User: Which surface of this Neisseria AhpC/TSA family antioxidant does the nanobody cover?

Target: MMKKLMMLLAAVCAAQVPAADLQDWKSSKPQNFRALPGQVKVVNIWATWCAPCRKEMPAMSAWYQKQDKKKVSLVGVAIDKRESIGQFLQKTPVVYPVWHYSGNDSRAFMKTLGNQFGGVPYTVVYADKCDKRQNIAGEVNAAKLDEAVKAVRMQCKLG

Starting nanobody: QVQLQESGGGLVQPGGSLRLSCSASGSTSRIKSMGWYRQALGKQRELVANIHNSGRTKYIDSVKGRFTISRDNAKNMVYLQMNSLKPEDTAVYFCNANVKTSPTSDATIQYWGQGTQVTVSS

Predicted starting complex, target first:
Amino acid sequence: MMKKLMMLLAAVCAAQVPAADLQDWKSSKPQNFRALPGQVKVVNIWATWCAPCRKEMPAMSAWYQKQDKKKVSLVGVAIDKRESIGQFLQKTPVVYPVWHYSGNDSRAFMKTLGNQFGGVPYTVVYADKCDKRQNIAGEVNAAKLDEAVKAVRMQCKLG
Amino acid sequence: QVQLQESGGGLVQPGGSLRLSCSASGSTSRIKSMGWYRQALGKQRELVANIHNSGRTKYIDSVKGRFTISRDNAKNMVYLQMNSLKPEDTAVYFCNANVKTSPTSDATIQYWGQGTQVTVSS
């Protein structure tokens, strides 16, 4: 039973996070990657103490404003204290949703997204019901995000 | 802040060898590990090899037995000795450092070099 469930999670929905403690950073309401409305989902893992993460955020925010929200969702998942996230976003707001990882094992969480070493920033781009994905270790910009979304759309036959 | 500079890339025939070097400068005392990634045209950047500050190493399966990662802590240098090179090893090779700056998390900040081209062709 566990082997079959783990295979299904890995093969069908690589961004499915078992027992994930994902919360909206502000309301603390539980969140689910499957509920994101875009066909292609961009999940960016970051932290307030991570200088290269902070450096890329304005470009990601501007990029997201230009996207068709039915085609693309972007979410920033912070590996950080909720209080730190709030303090940072008051000074440096973004236009995309920000979630808080509230669990106890951020390495295991990041491994489920393909992030073997737990390094930030890290971006995964994927679509539900498709086992193809784009994993980006390190900083992104608009061009890298466009390329990754295009690749997933082509590989997953989303048009 | 950690700055990384690669050298040693080039053109080599199949079966040949290259030694990549990476120097780290800046705030190097908190480096947890250093390594090499590669990115072939049209592909995602992938891990090649990593060396932890304890000396423990990791390699992807396709390079085991052919590539050796090593370091010189006194010089803040990491090396990748690449032997028995194959055309599929053609890629831009990036030096990487994982720096721990958070006392409460195992997550690291990754720093990257600019990359050095390795081309294996006849």
């Amino acid at each position: 039973m566990m082997k079959k469930l783990m295979m299904l999670l890995a093969a069908v929905c690589a961004a499915q996070v078992p027992a994930a403690d994902l919360q909206d950073w502000k309301s603390s309401k539980p969140q689910n990657f499957r509920a994101l409305p875009g066909q292609v989902k961009v999940v960016n893992i970051w932290a307030t103490w991570c200088a290269p993460c902070r450096k890329e955020m304005p470009a990601m925010s501007a990029w997201y404003q230009k996207q068709d929200k039915k085609k693309v969702s972007l979410v920033g998942v912070a590996i950080d204290k909720r209080e730190s996230i709030g303090q940072f976003l008051q000074k440096t707001p973004v236009v995309y949703p920000v979630w808080h990882y509230s669990g106890n094992d951020s390495r295991a969480f990041m491994k489920t997204l393909g992030n073997q070493f737990g390094g930030v920033p890290y971006t995964v781009v994927y679509a539900d019901k498709c086992d193809k994905r784009q994993n980006i270790a390190g900083e992104v910009n608009a061009a890298k995000l466009d390329e990754a979304v295009k690749a997933v759309r082509m590989q997953c036959k989303l048009g | 802040q950690v700055q990384l500079q690669e050298s040693g890339g080039g053109l080599v025939q199949p079966g040949g060898s290259l030694r990549l070097s990476c120097s780290a400068s800046g705030s190097t005392s908190r480096i947890k590990s250093m390594g090499w990634y590669r990115q072939a045209l049209g592909k995602q950047r992938e891990l090649v090899a990593n060396i932890h500050n304890s000396g423990r190493t990791k390699y992807i399966d396709s390079v085991k037995g052919r590539f050796t990662i090593s370091r010189d802590n006194a010089k803040n240098m990491v090396y990748l000795q690449m032997n028995s090179l194959k055309p599929e090893d053609t890629a831009v090779y990036f030096c990487n450092a994982n720096v721990k700056t958070s006392p409460t998390s195992d997550a690291t900040i990754q720093y990257w070099g600019q990359g050095t081209q390795v081309t294996v062709s006849s």

Expert: It covers a patch around the target's Trp49, Cys50 and Pro52, the loop from Phe117 to Val120, and the stretch from Arg133 to Gly138. The binder's CDR3 makes most of the contacts, helped by CDR2 and the framework. Numbering is sequential along each chain, without an antibody scheme. All structures and binding effects here are computed, and none has been tested experimentally.

User: What does N50M+T101L do to the binder?

Expert: The binder's Asn50, in CDR2, rests against target Phe117, and Thr101, in CDR3, grazes target Trp49. The pair is predicted to be strongly deleterious. No reliable pose emerges, so the cause is unclear, and the starting sequence remains the working design.

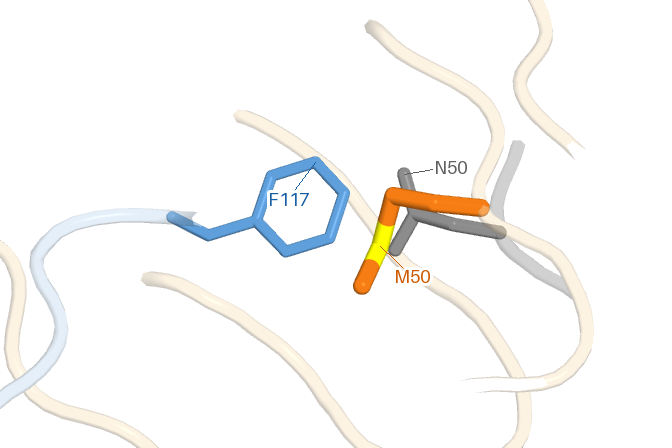
N50M near target Phe117, with the old side chain gray, the new one orange and target residues blue. In every panel, a dashed line is a polar contact in that particular model; only those that persist from model to model count as bonds in the text.

User: And T108Q+I109L, in CDR3?

Expert: Binder Thr108 forms backbone hydrogen bonds with target Gly118 and Val120, while Ile109 nestles against target Trp49, Cys50 and Pro52. The predicted effect is negative, and the pose is uncertain. Leucine's different branching may fit poorly, but Gln108 could equally be responsible.

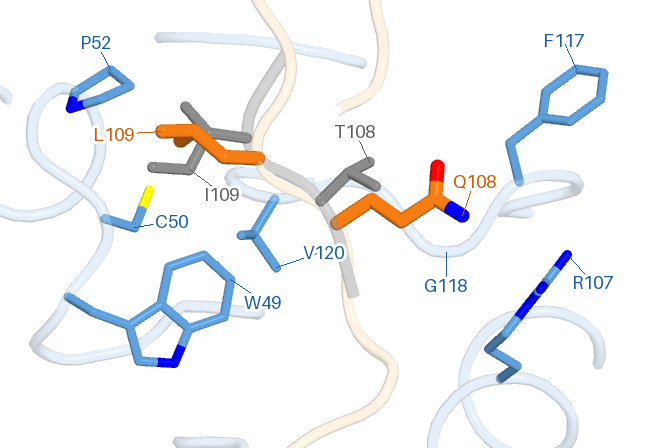
T108Q+I109L with target Trp49, Cys50, Pro52 and the Phe117 region.

User: What about I109Y alone?

Expert: This replaces the same isoleucine beside the target's Trp49, Cys50 and Pro52. It is predicted to be strongly deleterious. The mutant has no dependable pose, plausibly because an aromatic ring is too large for this spot.

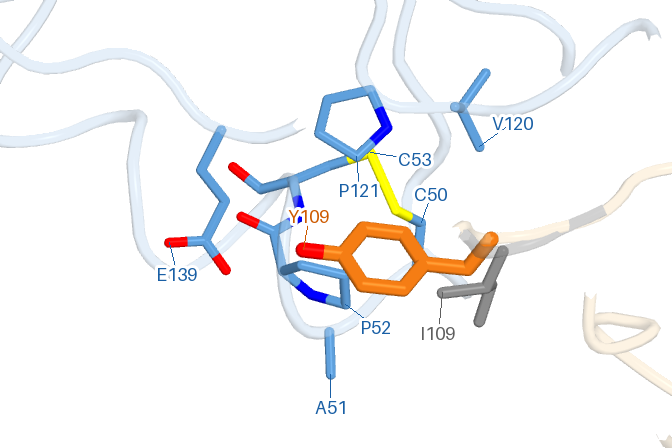
I109Y laid onto the earlier design's pose, near target Cys50, Pro52 and Val120.

User: How does A107G fare?

Expert: The binder's Ala107, in CDR3, touches target Trp49. Removing its methyl group has a strongly negative predicted effect. The binder cannot be placed with confidence; glycine may both sacrifice nonpolar contact and loosen the loop.

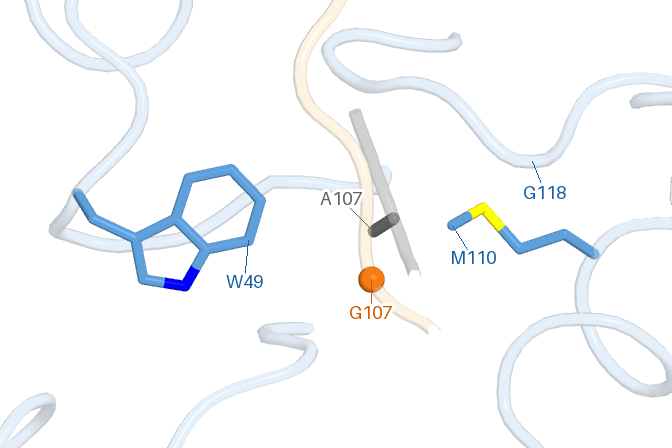
A107G with target Trp49, Met110 and Gly118.

User: And A107V?

Expert: Here the alanine against target Trp49 grows instead. The substitution is predicted to be neutral and is not kept. Valine also reaches target Ile79, Met110 and Val120, but binder Ser102 loses Trp49, perhaps offsetting the gain.

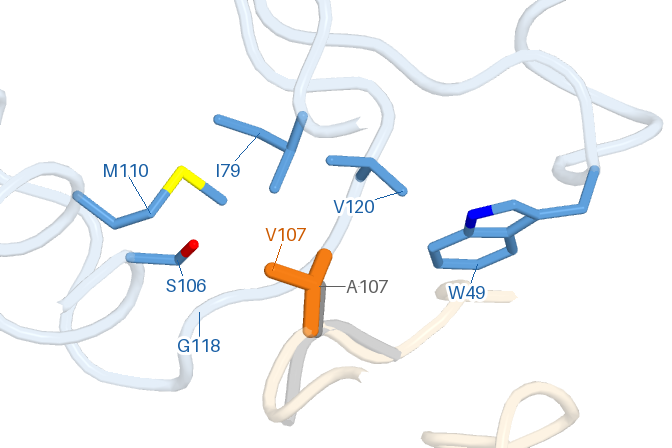
A107V among target Trp49, Ile79, Met110 and Val120.

User: What happens with S102N?

Expert: Binder Ser102, in CDR3, lies against target Trp49. The change is predicted to be beneficial, and this mutant becomes the working design. Asparagine touches the same tryptophan, so the contacts offer no clear explanation.

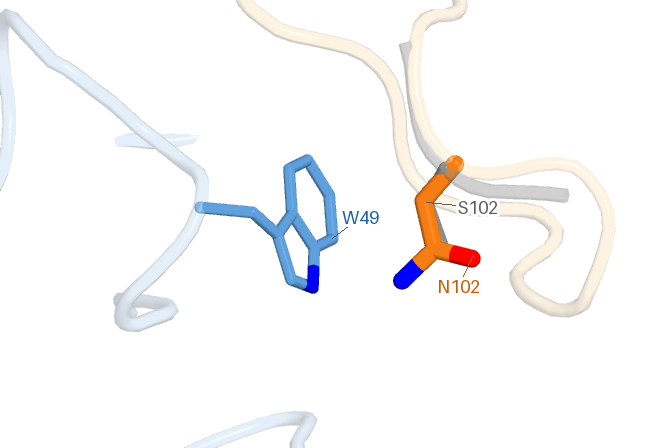
S102N beside target Trp49.

User: From there, what about N102S+D106N?

Expert: Binder Asn102 contacts target Trp49, and Asp106, also in CDR3, lies against target Arg107, near the like-charged target Asp105. The predicted effect is strongly negative. Ser102 has no persistent contact, while Asn106 still meets Arg107. Relieving the apparent repulsion seems insufficient, though the two substitutions cannot be separated here.

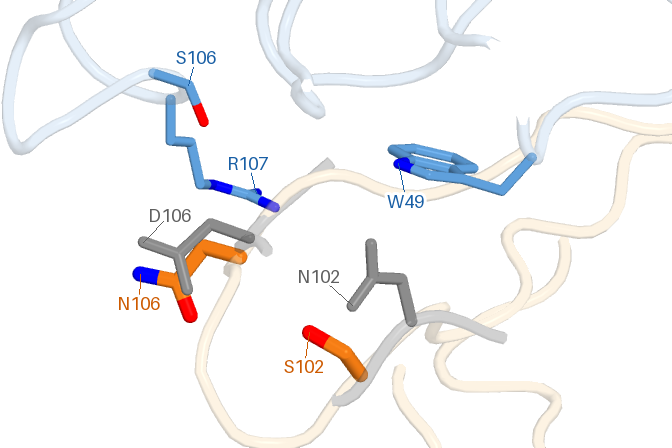
N102S+D106N with target Trp49, Ser106 and Arg107.

User: And N50D+N102R?

Expert: These binder asparagines touch target Phe117 and Trp49, respectively. Replacing both is predicted to be strongly deleterious. Asp50 only brushes Phe117, and Arg102 stays against Trp49. Charges may be costly beside these nonpolar rings, but neither substitution is tested alone.

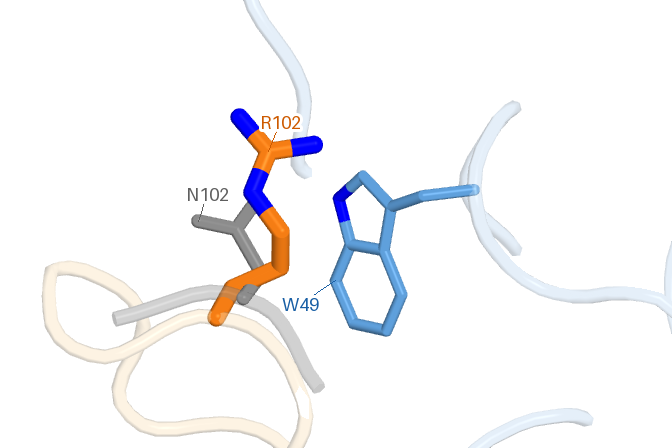
N102R beside target Trp49.

User: What does S105H+I109V do?

Expert: In CDR3, Ser105 skims target Trp49, Ile79 and Ser106, while Ile109 sits against target Trp49, Cys50 and Pro52. The predicted effect is positive, and both enter the working design. His105 settles against Trp49 and Ile79, and Val109 keeps the isoleucine's partners. Binder Asp106 gains hydrogen bonds to target Ser106 and the Arg107 backbone, although binder Asn50 and Ala107 lose their aromatic contacts. The histidine ring may cover the nonpolar patch better, but the credit belongs to the pair.

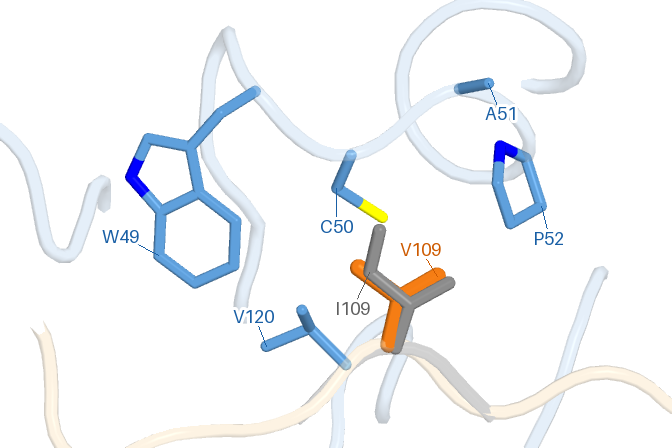
I109V with target Trp49, Cys50, Pro52 and Val120.

User: How about D106A+V109I?

Expert: Binder Asp106 hydrogen-bonds to target Ser106 and Arg107, and Val109 meets target Trp49, Cys50 and Pro52. This mutant is predicted to be deleterious. Isoleucine keeps those partners, but Ala106 loses the hydrogen bonds, and binder Asn102 and His105 slip off target Trp49 and Ile79, respectively. The missing polar contacts are a plausible cause, though the isoleucine may contribute.

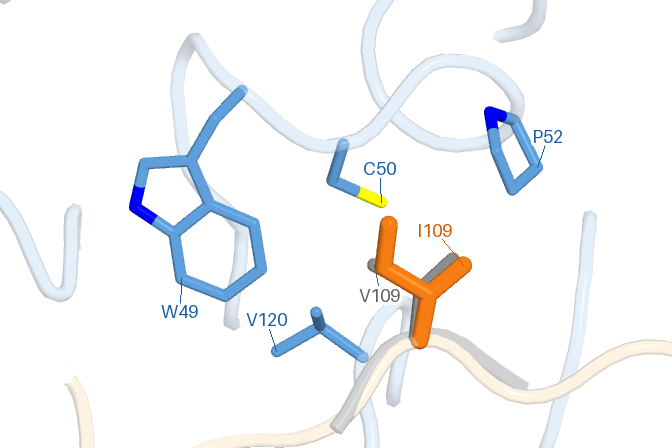
V109I with target Trp49, Cys50, Pro52 and Val120.

User: And N50K+D106E?

Expert: Binder Asn50 now has no lasting target contact, while Asp106 makes those same hydrogen bonds. The predicted effect is neutral, so the working design stands. Lys50 also stays clear of the target, and Glu106 bonds to target Ser106 and Arg107 while remaining near target Asp105. Preserving these interactions probably explains the tolerance.

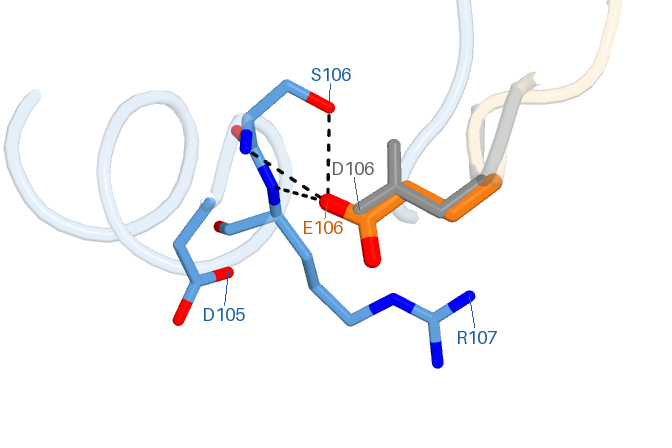
D106E with target Asp105, Ser106 and Arg107.

User: What about T108Y+Y111F?

Expert: Binder Thr108 pairs its backbone with target Gly118 and Val120, and Tyr111, also in CDR3, leans on target Pro52. The combination is predicted to be beneficial and is carried forward. Tyr108 keeps the backbone bonds and adds contact with target Phe117, which binder Asn98 now meets while Tyr37 leaves it. Phe111 stays on Pro52. Aromatic packing against Phe117 is a likely contributor, although it is not isolated.

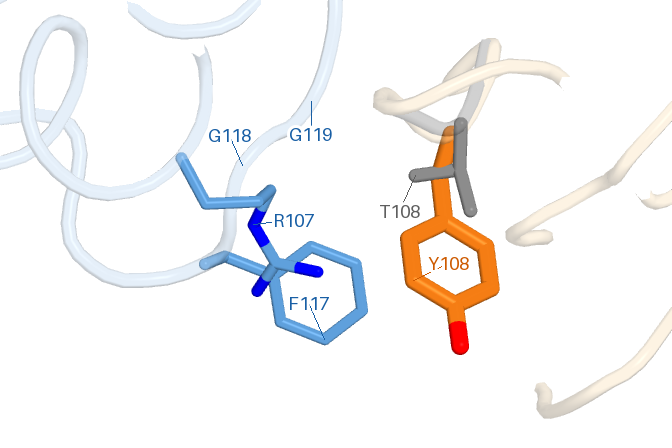
T108Y with target Arg107, Phe117, Gly118 and Gly119.

User: What does N102S do by itself?

Expert: In this working design, binder Asn102 has no consistent target contact. The reversion is predicted to be neutral, and asparagine stays. Ser102 and binder Ala107 touch target Trp49, and His105 reaches target Asp80. Asparagine's earlier advantage apparently depends on the surrounding loop.

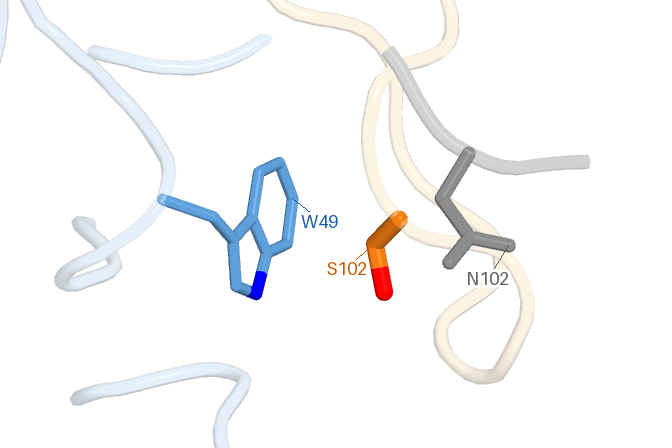
N102S beside target Trp49.

User: And S33K+Y108E?

Expert: Binder Ser33, in CDR1, grazes target Phe117, while Tyr108 lies against that ring and bonds to the neighboring target backbone. The predicted effect is strongly negative. The pose shifts: Glu108 moves to target Pro52 and Glu139, Lys33 finds no stable partner, and the binder's framework loses hydrogen bonds to target Asn135 and Ala137. Charged side chains probably suit the Phe117 surface poorly.

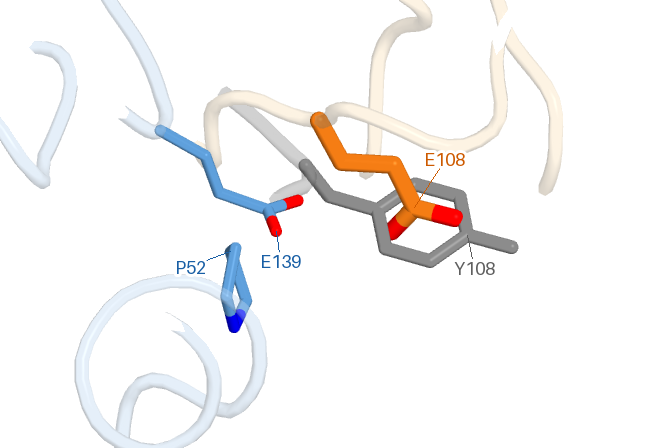
Y108E with target Pro52 and Glu139, the old binder laid onto the new pose.

User: How does S33Y+D106Q+F111Y fare?

Expert: Binder Ser33 lightly touches target Phe117, Asp106 hydrogen-bonds to target Ser106, and Phe111 rests on target Pro52. Together the substitutions are predicted to be beneficial, giving a new working design. Tyr33 lies against Phe117, Gln106 bonds to Ser106 and its surroundings remain polar, and Tyr111 keeps Pro52, though binder Arg45 loses its bond to target Ala137. Another ring at Phe117 and an uncharged side chain near target Asp105 may both help, but their shares are unknown.

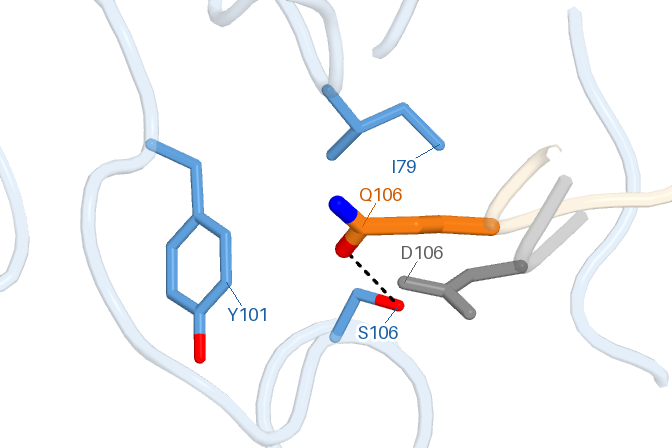
D106Q with target Ile79, Tyr101 and Ser106.

User: And Y33Q+A107V+Y108I?

Expert: Binder Tyr33 and Tyr108 both contact target Phe117, and Ala107 touches target Met110 and Val120. The mutant is predicted to be strongly deleterious. Gln33 and Ile108 both lose Phe117, although the backbone bonds at 108 survive. Val107 adds target Trp49 and Ile79, while binder Asn98 and Gln44 lose contacts. Since A107V alone is neutral in the starting design, losing the tyrosines is the likelier cause.

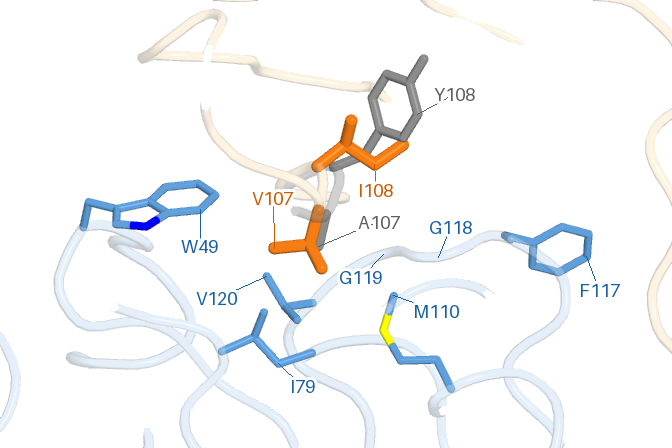
A107V+Y108I with target Trp49, Ile79, Met110, Phe117 and Val120.

User: Which design is best overall?

Expert: The one carrying S33Y+S102N+S105H+D106Q+T108Y+I109V. It is predicted to be far better than the start, with a confidently modeled interface.

Final nanobody: QVQLQESGGGLVQPGGSLRLSCSASGSTSRIKYMGWYRQALGKQRELVANIHNSGRTKYIDSVKGRFTISRDNAKNMVYLQMNSLKPEDTAVYFCNANVKTNPTHQAYVQYWGQGTQVTVSS

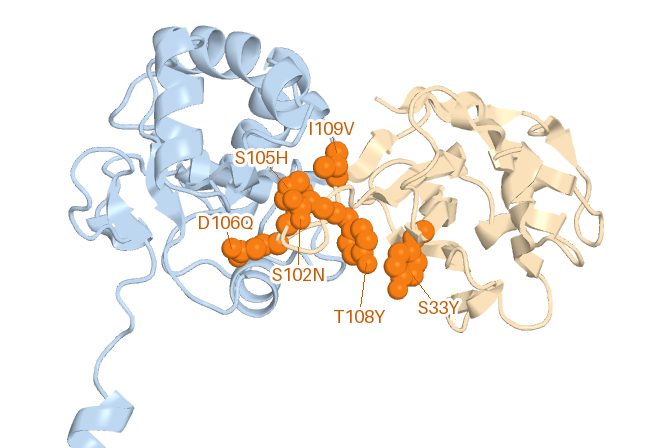
The final complex, with the target pale blue, the binder pale orange and side chains that differ from the start as orange spheres.

User: What does this target want from a binder?

Expert: The predictions favor a CDR3 whose backbone, at binder positions 108 and 110, pairs with target Gly118 and Val120. Around it, they favor tyrosines at binder 33 and 108 against target Phe117, and compact valine at 109 against target Trp49, Cys50 and Pro52. Binder 107 suits alanine or valine, 105 accommodates histidine against target Trp49, and 111 takes tyrosine or phenylalanine on target Pro52. At binder 106, glutamine, aspartate or glutamate can hydrogen-bond to target Ser106. Framework Gln44 and Trp112 hold the edge from target Arg133 to Ala137, though neither is varied.

The predictions disfavor glycine at binder 107 and a bulky ring at 109. From combined substitutions, and so less certainly, they also disfavor alanine or asparagine at 106, removing both tyrosines beside target Phe117, and placing charges against target Phe117 or Trp49.